Researcher: The target is SirA, the sporulation inhibitor of replication protein from Bacillaceae.

Target sequence: MVLIKDAYFDCFLYEDSSLAHYIHHLLEEKKVSLEDDISKLNFDLANHQQVAEMITTNVLGINKVRVYSLKMNQRDFVFIFALSEEEAIQLYEKTFHQKPLNCHESLLDFEFYRGMEVVSFRDRRMEFGCFPAIAGYFSRER

Starting minibinder sequence: MLTVEISFRGGRYVYVFRDSSGSVERGEARSPREALRRFLAALRASRRRAGDDRPLTPEELVVISEIFLAYLRLARRRARR

Structure prediction before any mutation:
């Protein structure tokens, strides 16, 4: 069983802007409560234009910076925090003077070891003051 | 009124779509794109059953789609805990 409050807090934790704003809208309109089962999250409720405006304006202030994996060569990857794939590629080219072999959005909740602790890209992103920025480097062992 | 239950099991999205008329669609989707396609079809059918023959605007479709895809991400995250 998933309560609306669980889904709402999860949206903030994982920065799912569209769903967070939709739940926020339904709460403000008193169409649902935090203690309702998530099945009450009805997809034909509400004013979709108003919700679209809230998402575009980003009234909840949800962080839009994503993490992108850019393939450098057969084994090596760089991860870049950026607002878009285009921005990530631009930083890559500026830094390495070459085009990446590919670029795709990766998961902010991906975890890796840093010394003895486990850290996600979401945690690491909080350590940066400006973007775009290089989040880290990884090599596949074969 | 279309309610959605999603879980992620065995690499697949297991869904149940229910509407207020009592109509139920159950199934599995291998990808978020497939799940979205099934959902939008179910949503359109539910609206027709309720007598709402107004087509959704492109803006409404984008918003509804983004919300549904976020719900799929929620379901997948909960399956990994």
């Amino acid at each position: 069983m998933v309560l609306i409050k669980d889904a709402y807090f999860d949206c903030f934790l994982y920065e799912d802007s569209s769903l967070a704003h939709y739940i926020h809208h339904l709460l403000e309109e008193k169409k649902v409560s935090l203690e309702d089962d998530i099945s009450k999250l009805n997809f034909d409720l509400a004013n979709h234009q108003q919700v679209a405006e809230m998402i575009t304006t980003n009234v909840l202030g949800i962080n839009k910076v994503r993490v992108y994996s850019l393939k450098m060569n057969q084994r090596d990857f760089v991860f870049i925090f950026a607002l878009s794939e285009e921005e990530a590629i631009q930083l890559y080219e500026k830094t390495f003077h070459q085009k990446p072999l590919n670029c795709h959005e990766s998961l902010l909740d991906f975890e890796f070891y840093r010394g003895m602790e486990v850290v996600s890209f979401r945690d690491r992103r909080m350590e940066f003051g400006c973007f775009p920025a290089i989040a880290g480097y990884f090599s596949r062992e074969r | 009124m279309l309610t959605v239950e999603i879980s992620f099991r065995g690499g697949r999205y297991v869904y149940v779509f229910r509407d207020s008329s009592g109509s139920v669609e159950r199934g599995e989707a291998r990808s978020p794109r497939e799940a979205l396609r099934r959902f939008l079809a179910a949503l359109r059918a539910s609206r027709r059953r309720a007598g709402d023959d107004r087509p959704l605007t492109p803006e409404e479709l984008v918003v509804i789609s983004e919300i549904f895809l976020a719900y799929l991400r929620l379901a997948r995250r909960r399956a990994r805990r």

Modeller: All the structures and binding outcomes here are computed predictions, not measurements.

Researcher: What is the expected outcome of I64Q+F68V+A70M in the binder?

Modeller: Probably much weaker binding, so the starting sequence remains the working design. All three sit on the binder's second helix, where I64 meets target H48, F68 meets target F43, and A70 lies against target D16 and L19. The variant has no reliable placement. Added polarity, a lost ring or extra bulk could each be responsible.

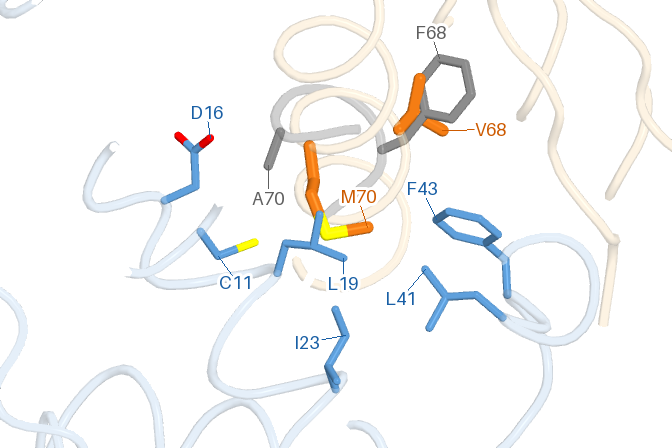
A70M and F68V overlaid on the earlier pose near target D16, L19 and F43, with old side chains gray, new ones orange and target residues blue. Each close-up shows one of several predicted models, with close polar atoms joined by dashes; the text follows the consensus of the predictions, so the two can differ.

Researcher: Does A70I alone bind more tightly than the working design?

Modeller: No, it is predicted to bind far less tightly, with no dependable pose, and is dropped. Alanine lets the helix approach target D16 and L19 closely. I infer that there is too little room for a larger side chain.

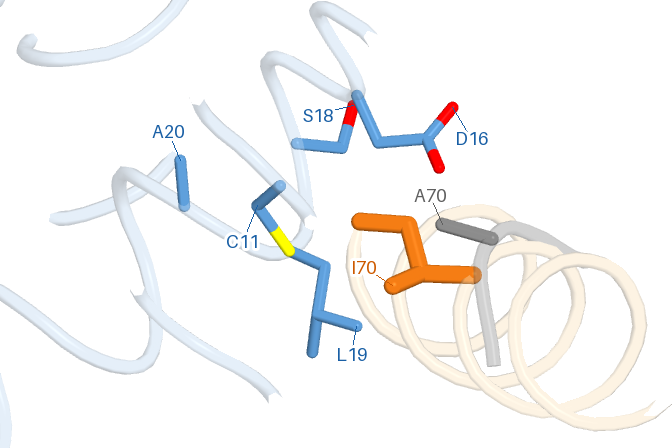
A70I overlaid on the earlier pose, beside target D16, S18 and L19.

Researcher: Briefly, I64S+R77W and binding?

Modeller: The prediction is badly impaired binding and an uncertain pose, so neither edit stays. Binder R77 forms salt bridges with target D10 and D16 and rests against Y14. Tryptophan cannot supply that positive charge, while serine removes most of the side chain that meets target H48. Either loss could matter.

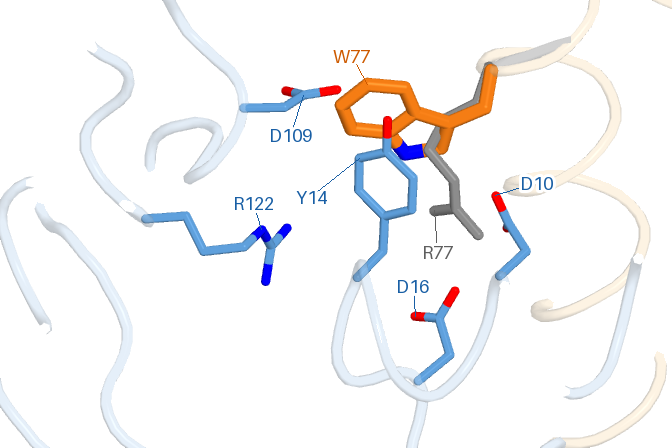
R77W overlaid on the earlier pose, near target D10, Y14 and D16.

Researcher: Does V4A+V63T weaken or strengthen the grip?

Modeller: It strengthens the predicted grip and becomes the working design. On the binder's first strand, V4 lies against target F43, which alanine only grazes. On the second helix, V63 meets target A52, whereas threonine lightly brushes L45, V51, A52 and I55. These lighter contacts don't explain the gain, and neither edit can be credited alone.

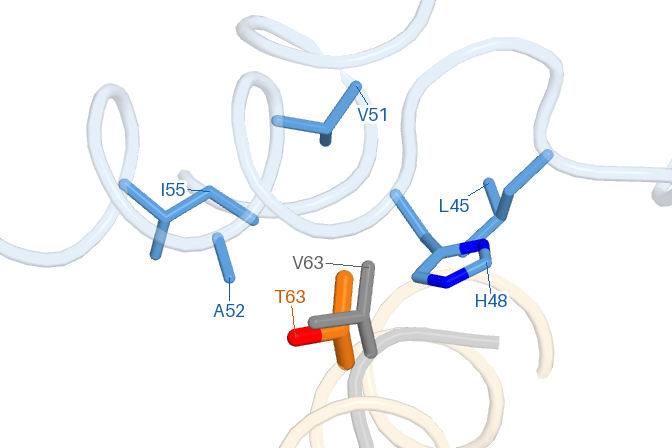
V63T among target L45, H48, V51, A52 and I55.

Researcher: What should we expect from E59K+F68L+R77Q?

Modeller: Probably greatly diminished binding, and the edits are discarded. E59K reverses a charge beside target A52, F68L removes a ring from against target F43, and R77Q gives up the salt bridges to target D10 and D16. Losing the ring or the bridges seems a plausible cause, but no trustworthy pose emerges to show which matters.

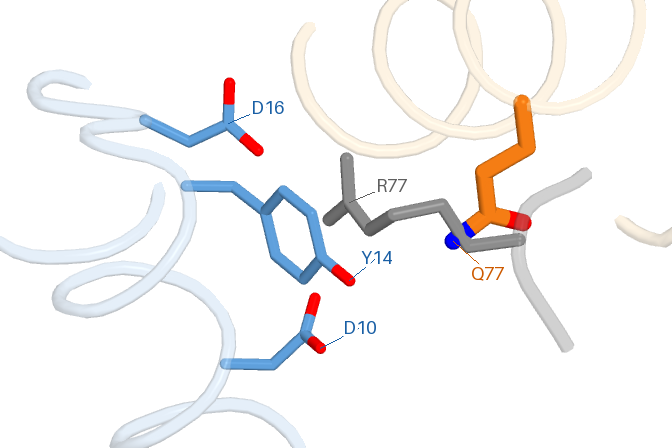
R77Q overlaid on the earlier pose, with target D10, Y14 and D16.

Researcher: Does the P58R variant bind more tightly than the working design?

Modeller: No, far less tightly in the prediction, which finds no convincing pose, so it is set aside. Binder P58, at the start of the second helix, has no lasting contact with the target. Proline may help set that helix's position, but the contacts offer no explanation.

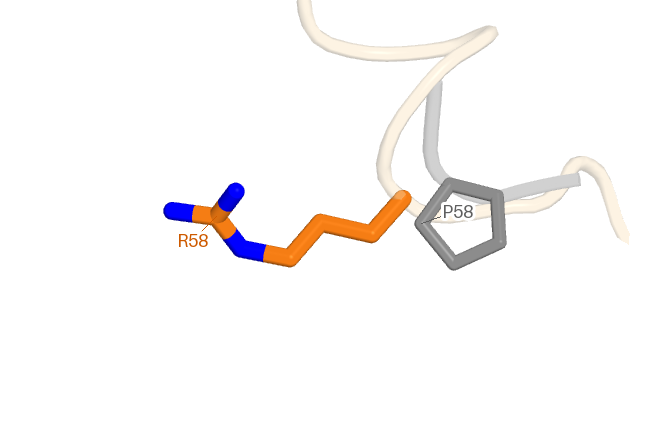
P58R, with no target residue close enough to be drawn.

Researcher: And S21R, in brief?

Modeller: It severely impairs modelled binding and leaves the pose unresolved, so serine stays. S21 is in a binder loop that makes no consistent contact with the target at this position. Again, the contacts don't account for the result.

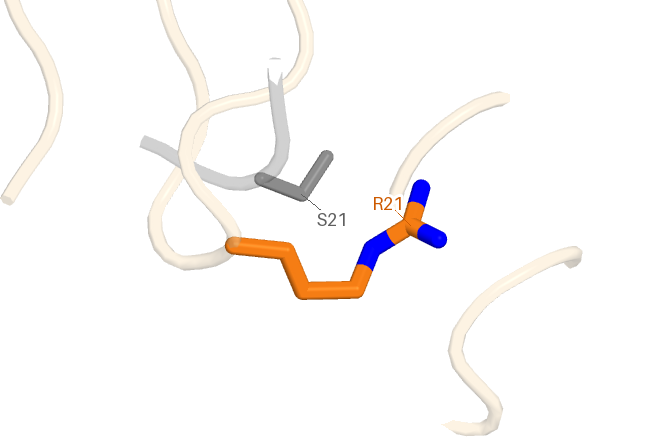
S21R overlaid on the earlier pose, with no target residue near enough to show.

Researcher: Is the grip weaker or stronger with L74F?

Modeller: Stronger, as predicted, and L74F joins the working design. Leucine, late in the binder's second helix, meets target A7 and D10. Phenylalanine keeps those contacts and also reaches target V2 and D6. Its broad ring probably covers more of this surface, including the nonpolar parts of the aspartates.

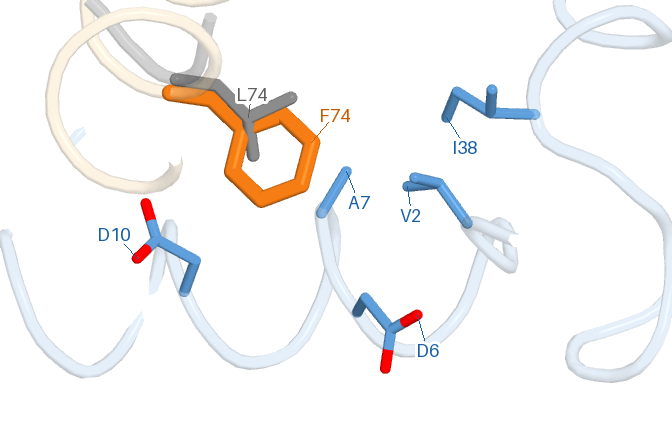
L74F beside target V2, D6, A7, D10 and I38.

Researcher: What outcome is expected for E5Q+I67Y?

Modeller: Probably diminished binding, so we keep E5 and I67. On the binder's first strand, glutamine sits more fully against target S39 than glutamate does. Tyrosine retains the contacts of I67 with target S18, Y22 and F43, reaches V51 and hydrogen bonds to H48. The added contacts don't explain the decline. The ring might fit awkwardly, but its effect can't be separated from E5Q.

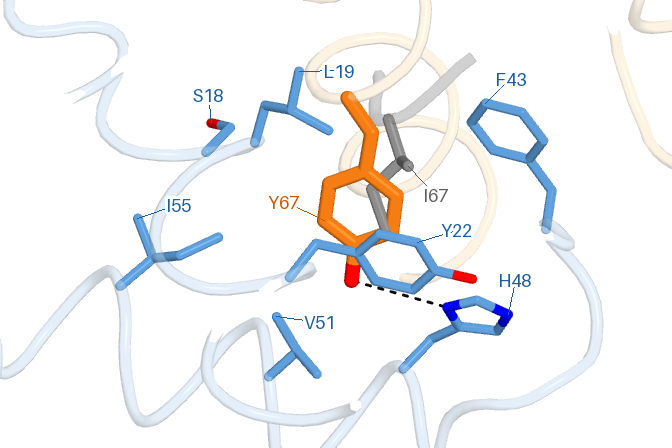
I67Y among target S18, Y22, F43, H48 and V51.

Researcher: Does L2A+I64F+A70L bind more tightly than the working design?

Modeller: No, the computed binding is far weaker, with no credible pose, and none is kept. Binder L2 hydrogen bonds to target F43 backbone to backbone, which alanine could in principle also do. I64, now against target L45, gains a bulky ring. A70L enlarges the residue facing target D16 and L19, making it a suspect given A70I, though it isn't isolated here.

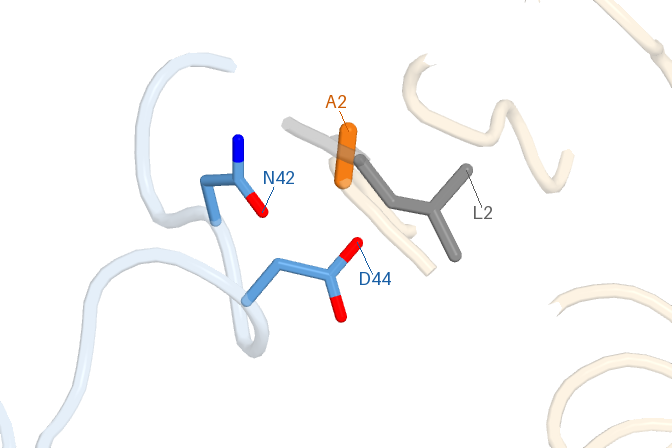
L2A near target N42 and D44.

Researcher: Briefly, what does E60S+R78Y do to binding?

Modeller: It has essentially no predicted effect, and the working design stands. Binder E60 rests against target H48 and hydrogen bonds to it, while serine makes only glancing contact. Near the end of the same helix, tyrosine meets target V2 just as R78 does. Both positions may be tolerant, unless the edits offset each other.

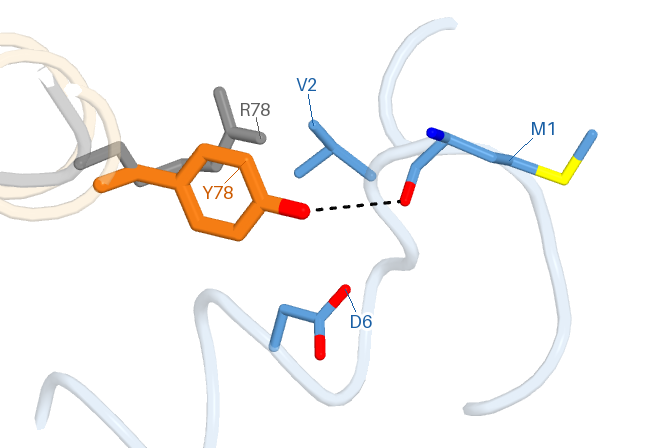
R78Y near target M1, V2 and D6.

Researcher: Does I67F+R73I loosen or tighten the grip?

Modeller: It loosens the predicted grip greatly, leaves no reliable pose and is not carried forward. I67F puts a ring where isoleucine fits against target S18, Y22 and F43. R73I removes the binder's salt bridge from that position to target D16. Crowding and lost charge pairing are both plausible causes.

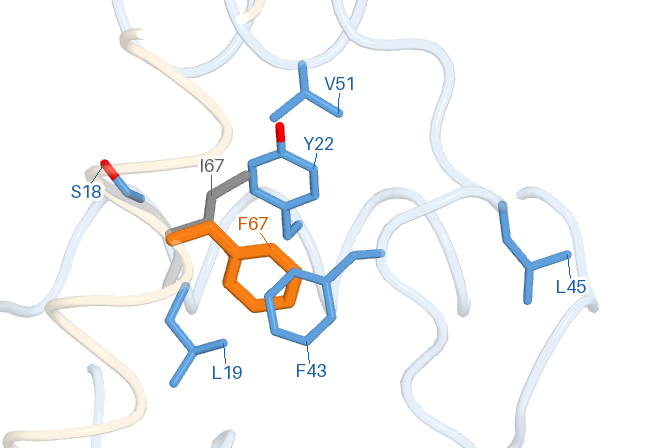
I67F among target S18, L19, Y22, F43, L45 and V51.

Researcher: What is the expected result of F39L?

Modeller: Probably much poorer binding, with the placement in doubt, so F39 stays. It reaches from the binder's first helix to target F43. Leucine is also hydrophobic, so I infer that the ring's size or flat shape matters, either for that contact or for supporting the binder's fold.

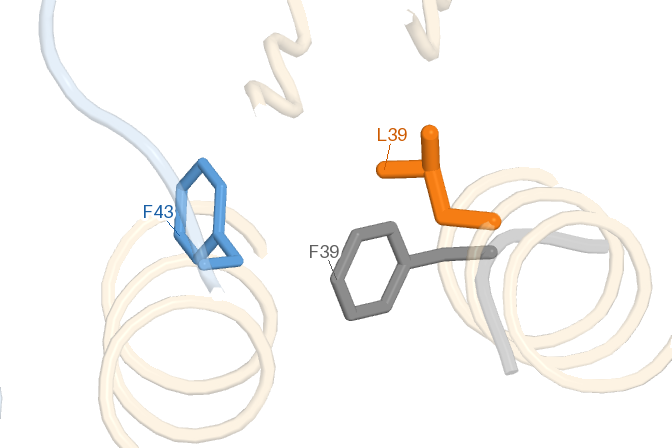
F39L overlaid on the earlier pose, beside target F43.

Researcher: Would R73N+R77H+R78T bind more tightly than the working design?

Modeller: No, it is modelled as far weaker, without a settled pose, and is dropped. Binder R73 pairs with target D16, R77 pairs with D10 and D16 beside Y14, and R78 touches V2. The replacements are shorter and largely uncharged. That probably leaves the target's aspartates without good partners, though the individual effects are unknown.

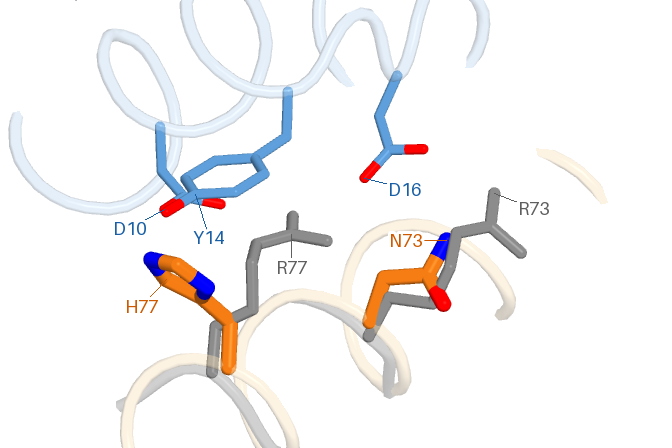
R73N and R77H overlaid on the earlier pose, near target D10, Y14 and D16.

Researcher: In short, S46A+L56V+P58R and binding?

Modeller: Predicted binding improves, and all three enter the working design. They lie in the binder's first helix, the following loop and the start of the second helix, and none steadily touches the target before or after. Elsewhere, binder L43 gains contact with target D44, binder R47 forms a salt bridge to it, and binder I67 reaches target L45. Binder T3 loses contact with target N42.

A small shift of the helices might explain this, but no single edit gets the credit. P58R fares very poorly alone in an earlier design, so its effect appears to depend on the surrounding sequence.

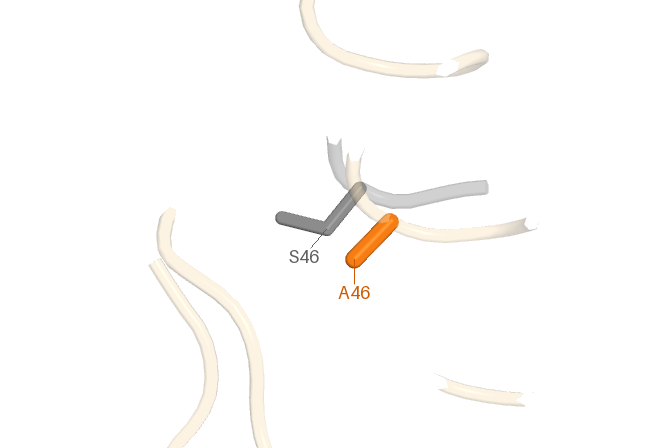
S46A, with no target residue within drawing range.

Researcher: Does A70R strengthen or weaken the grip?

Modeller: It greatly weakens the predicted grip, so alanine remains. Arginine forms salt bridges to target D16 and E105, but loses alanine's contact with target L19 and approaches the like charge of target R66. Binder E66 also loses its hydrogen bond to target S18, while binder F68 and Y71 lose touch with target F43 and L41, respectively. As with A70I, the likely trouble is bulk, here seemingly displacing the helix.

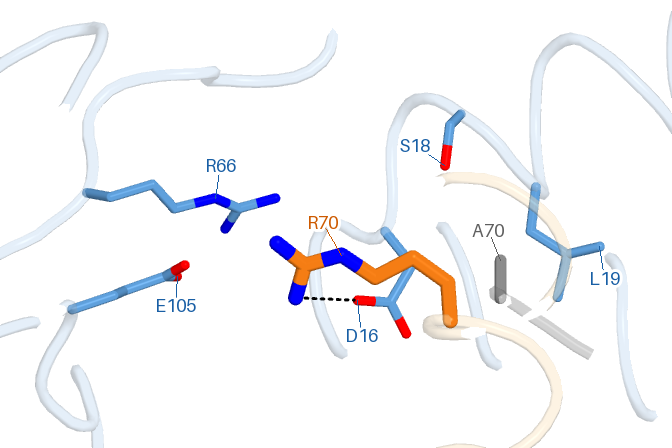
A70R with target D16, S18, L19, R66 and E105.

Researcher: What do we expect from T63S+F74L?

Modeller: Probably diminished binding, and the working design is unchanged. Serine still brushes target L45, H48 and A52, but no longer V51 or I55. Leucine keeps target A7 and D10 but gives up V2 and D6. Binder E5 gains contact with target S39, while binder A4 loses target F43. Undoing L74F plausibly costs binding, although T63S may contribute.

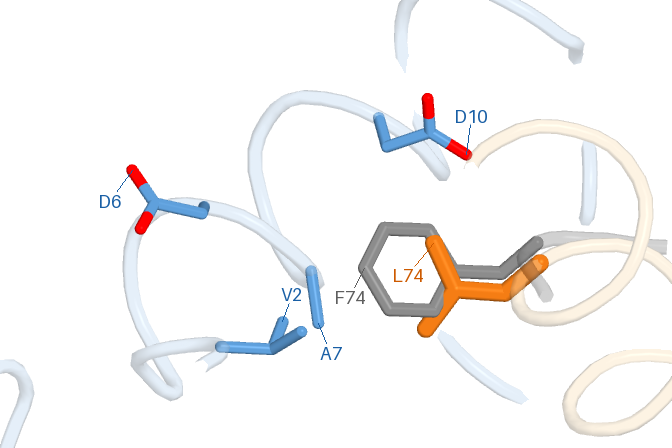
F74L beside target V2, D6, A7 and D10.

Researcher: Which design is best overall?

Modeller: The one carrying V4A+S46A+L56V+P58R+V63T+L74F. It has a confidently modelled interface and is predicted to bind far better than the start.

Final sequence: MLTAEISFRGGRYVYVFRDSSGSVERGEARSPREALRRFLAALRAARRRAGDDRPVTREELVTISEIFLAYLRFARRRARR

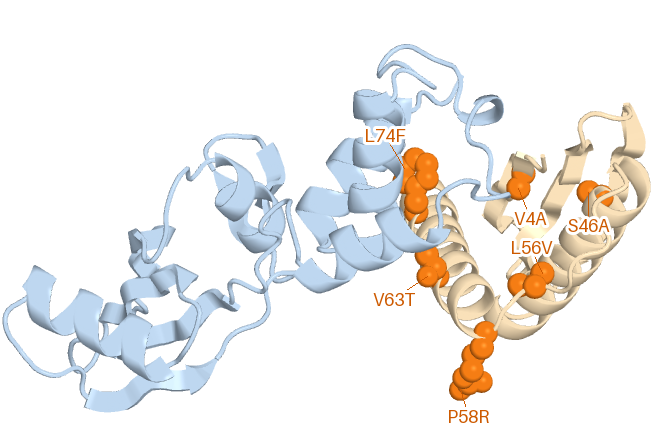
The final complex, with the target pale blue, the binder pale orange and side chains that differ from the start as orange spheres.

Researcher: What does this target want from a binder?

Modeller: The predictions favor a hydrophobic cluster around target F43, built from binder F39, I67, F68 and Y71, with I64 against target L45 and a backbone hydrogen bond from binder L2. Along the second helix, they favor a tiny alanine at 70 and phenylalanine at 74. Single edits support the choices at 39, 70 and 74, while the rest depend on contacts or combined edits.

They also favor positive partners for the target's aspartates: binder R73 for D16, R77 for D10 and D16, R81 for D10, and R47 for D44. Binder positions 60 and 78 look more flexible.

The predictions argue against enlarging binder A70, even to gain salt bridges, and against swapping F39 for leucine. Less directly, they discourage rings at 67 and replacing I64, F68, R73 or R77. Even away from the interface, edits such as S21R can sharply reduce predicted binding.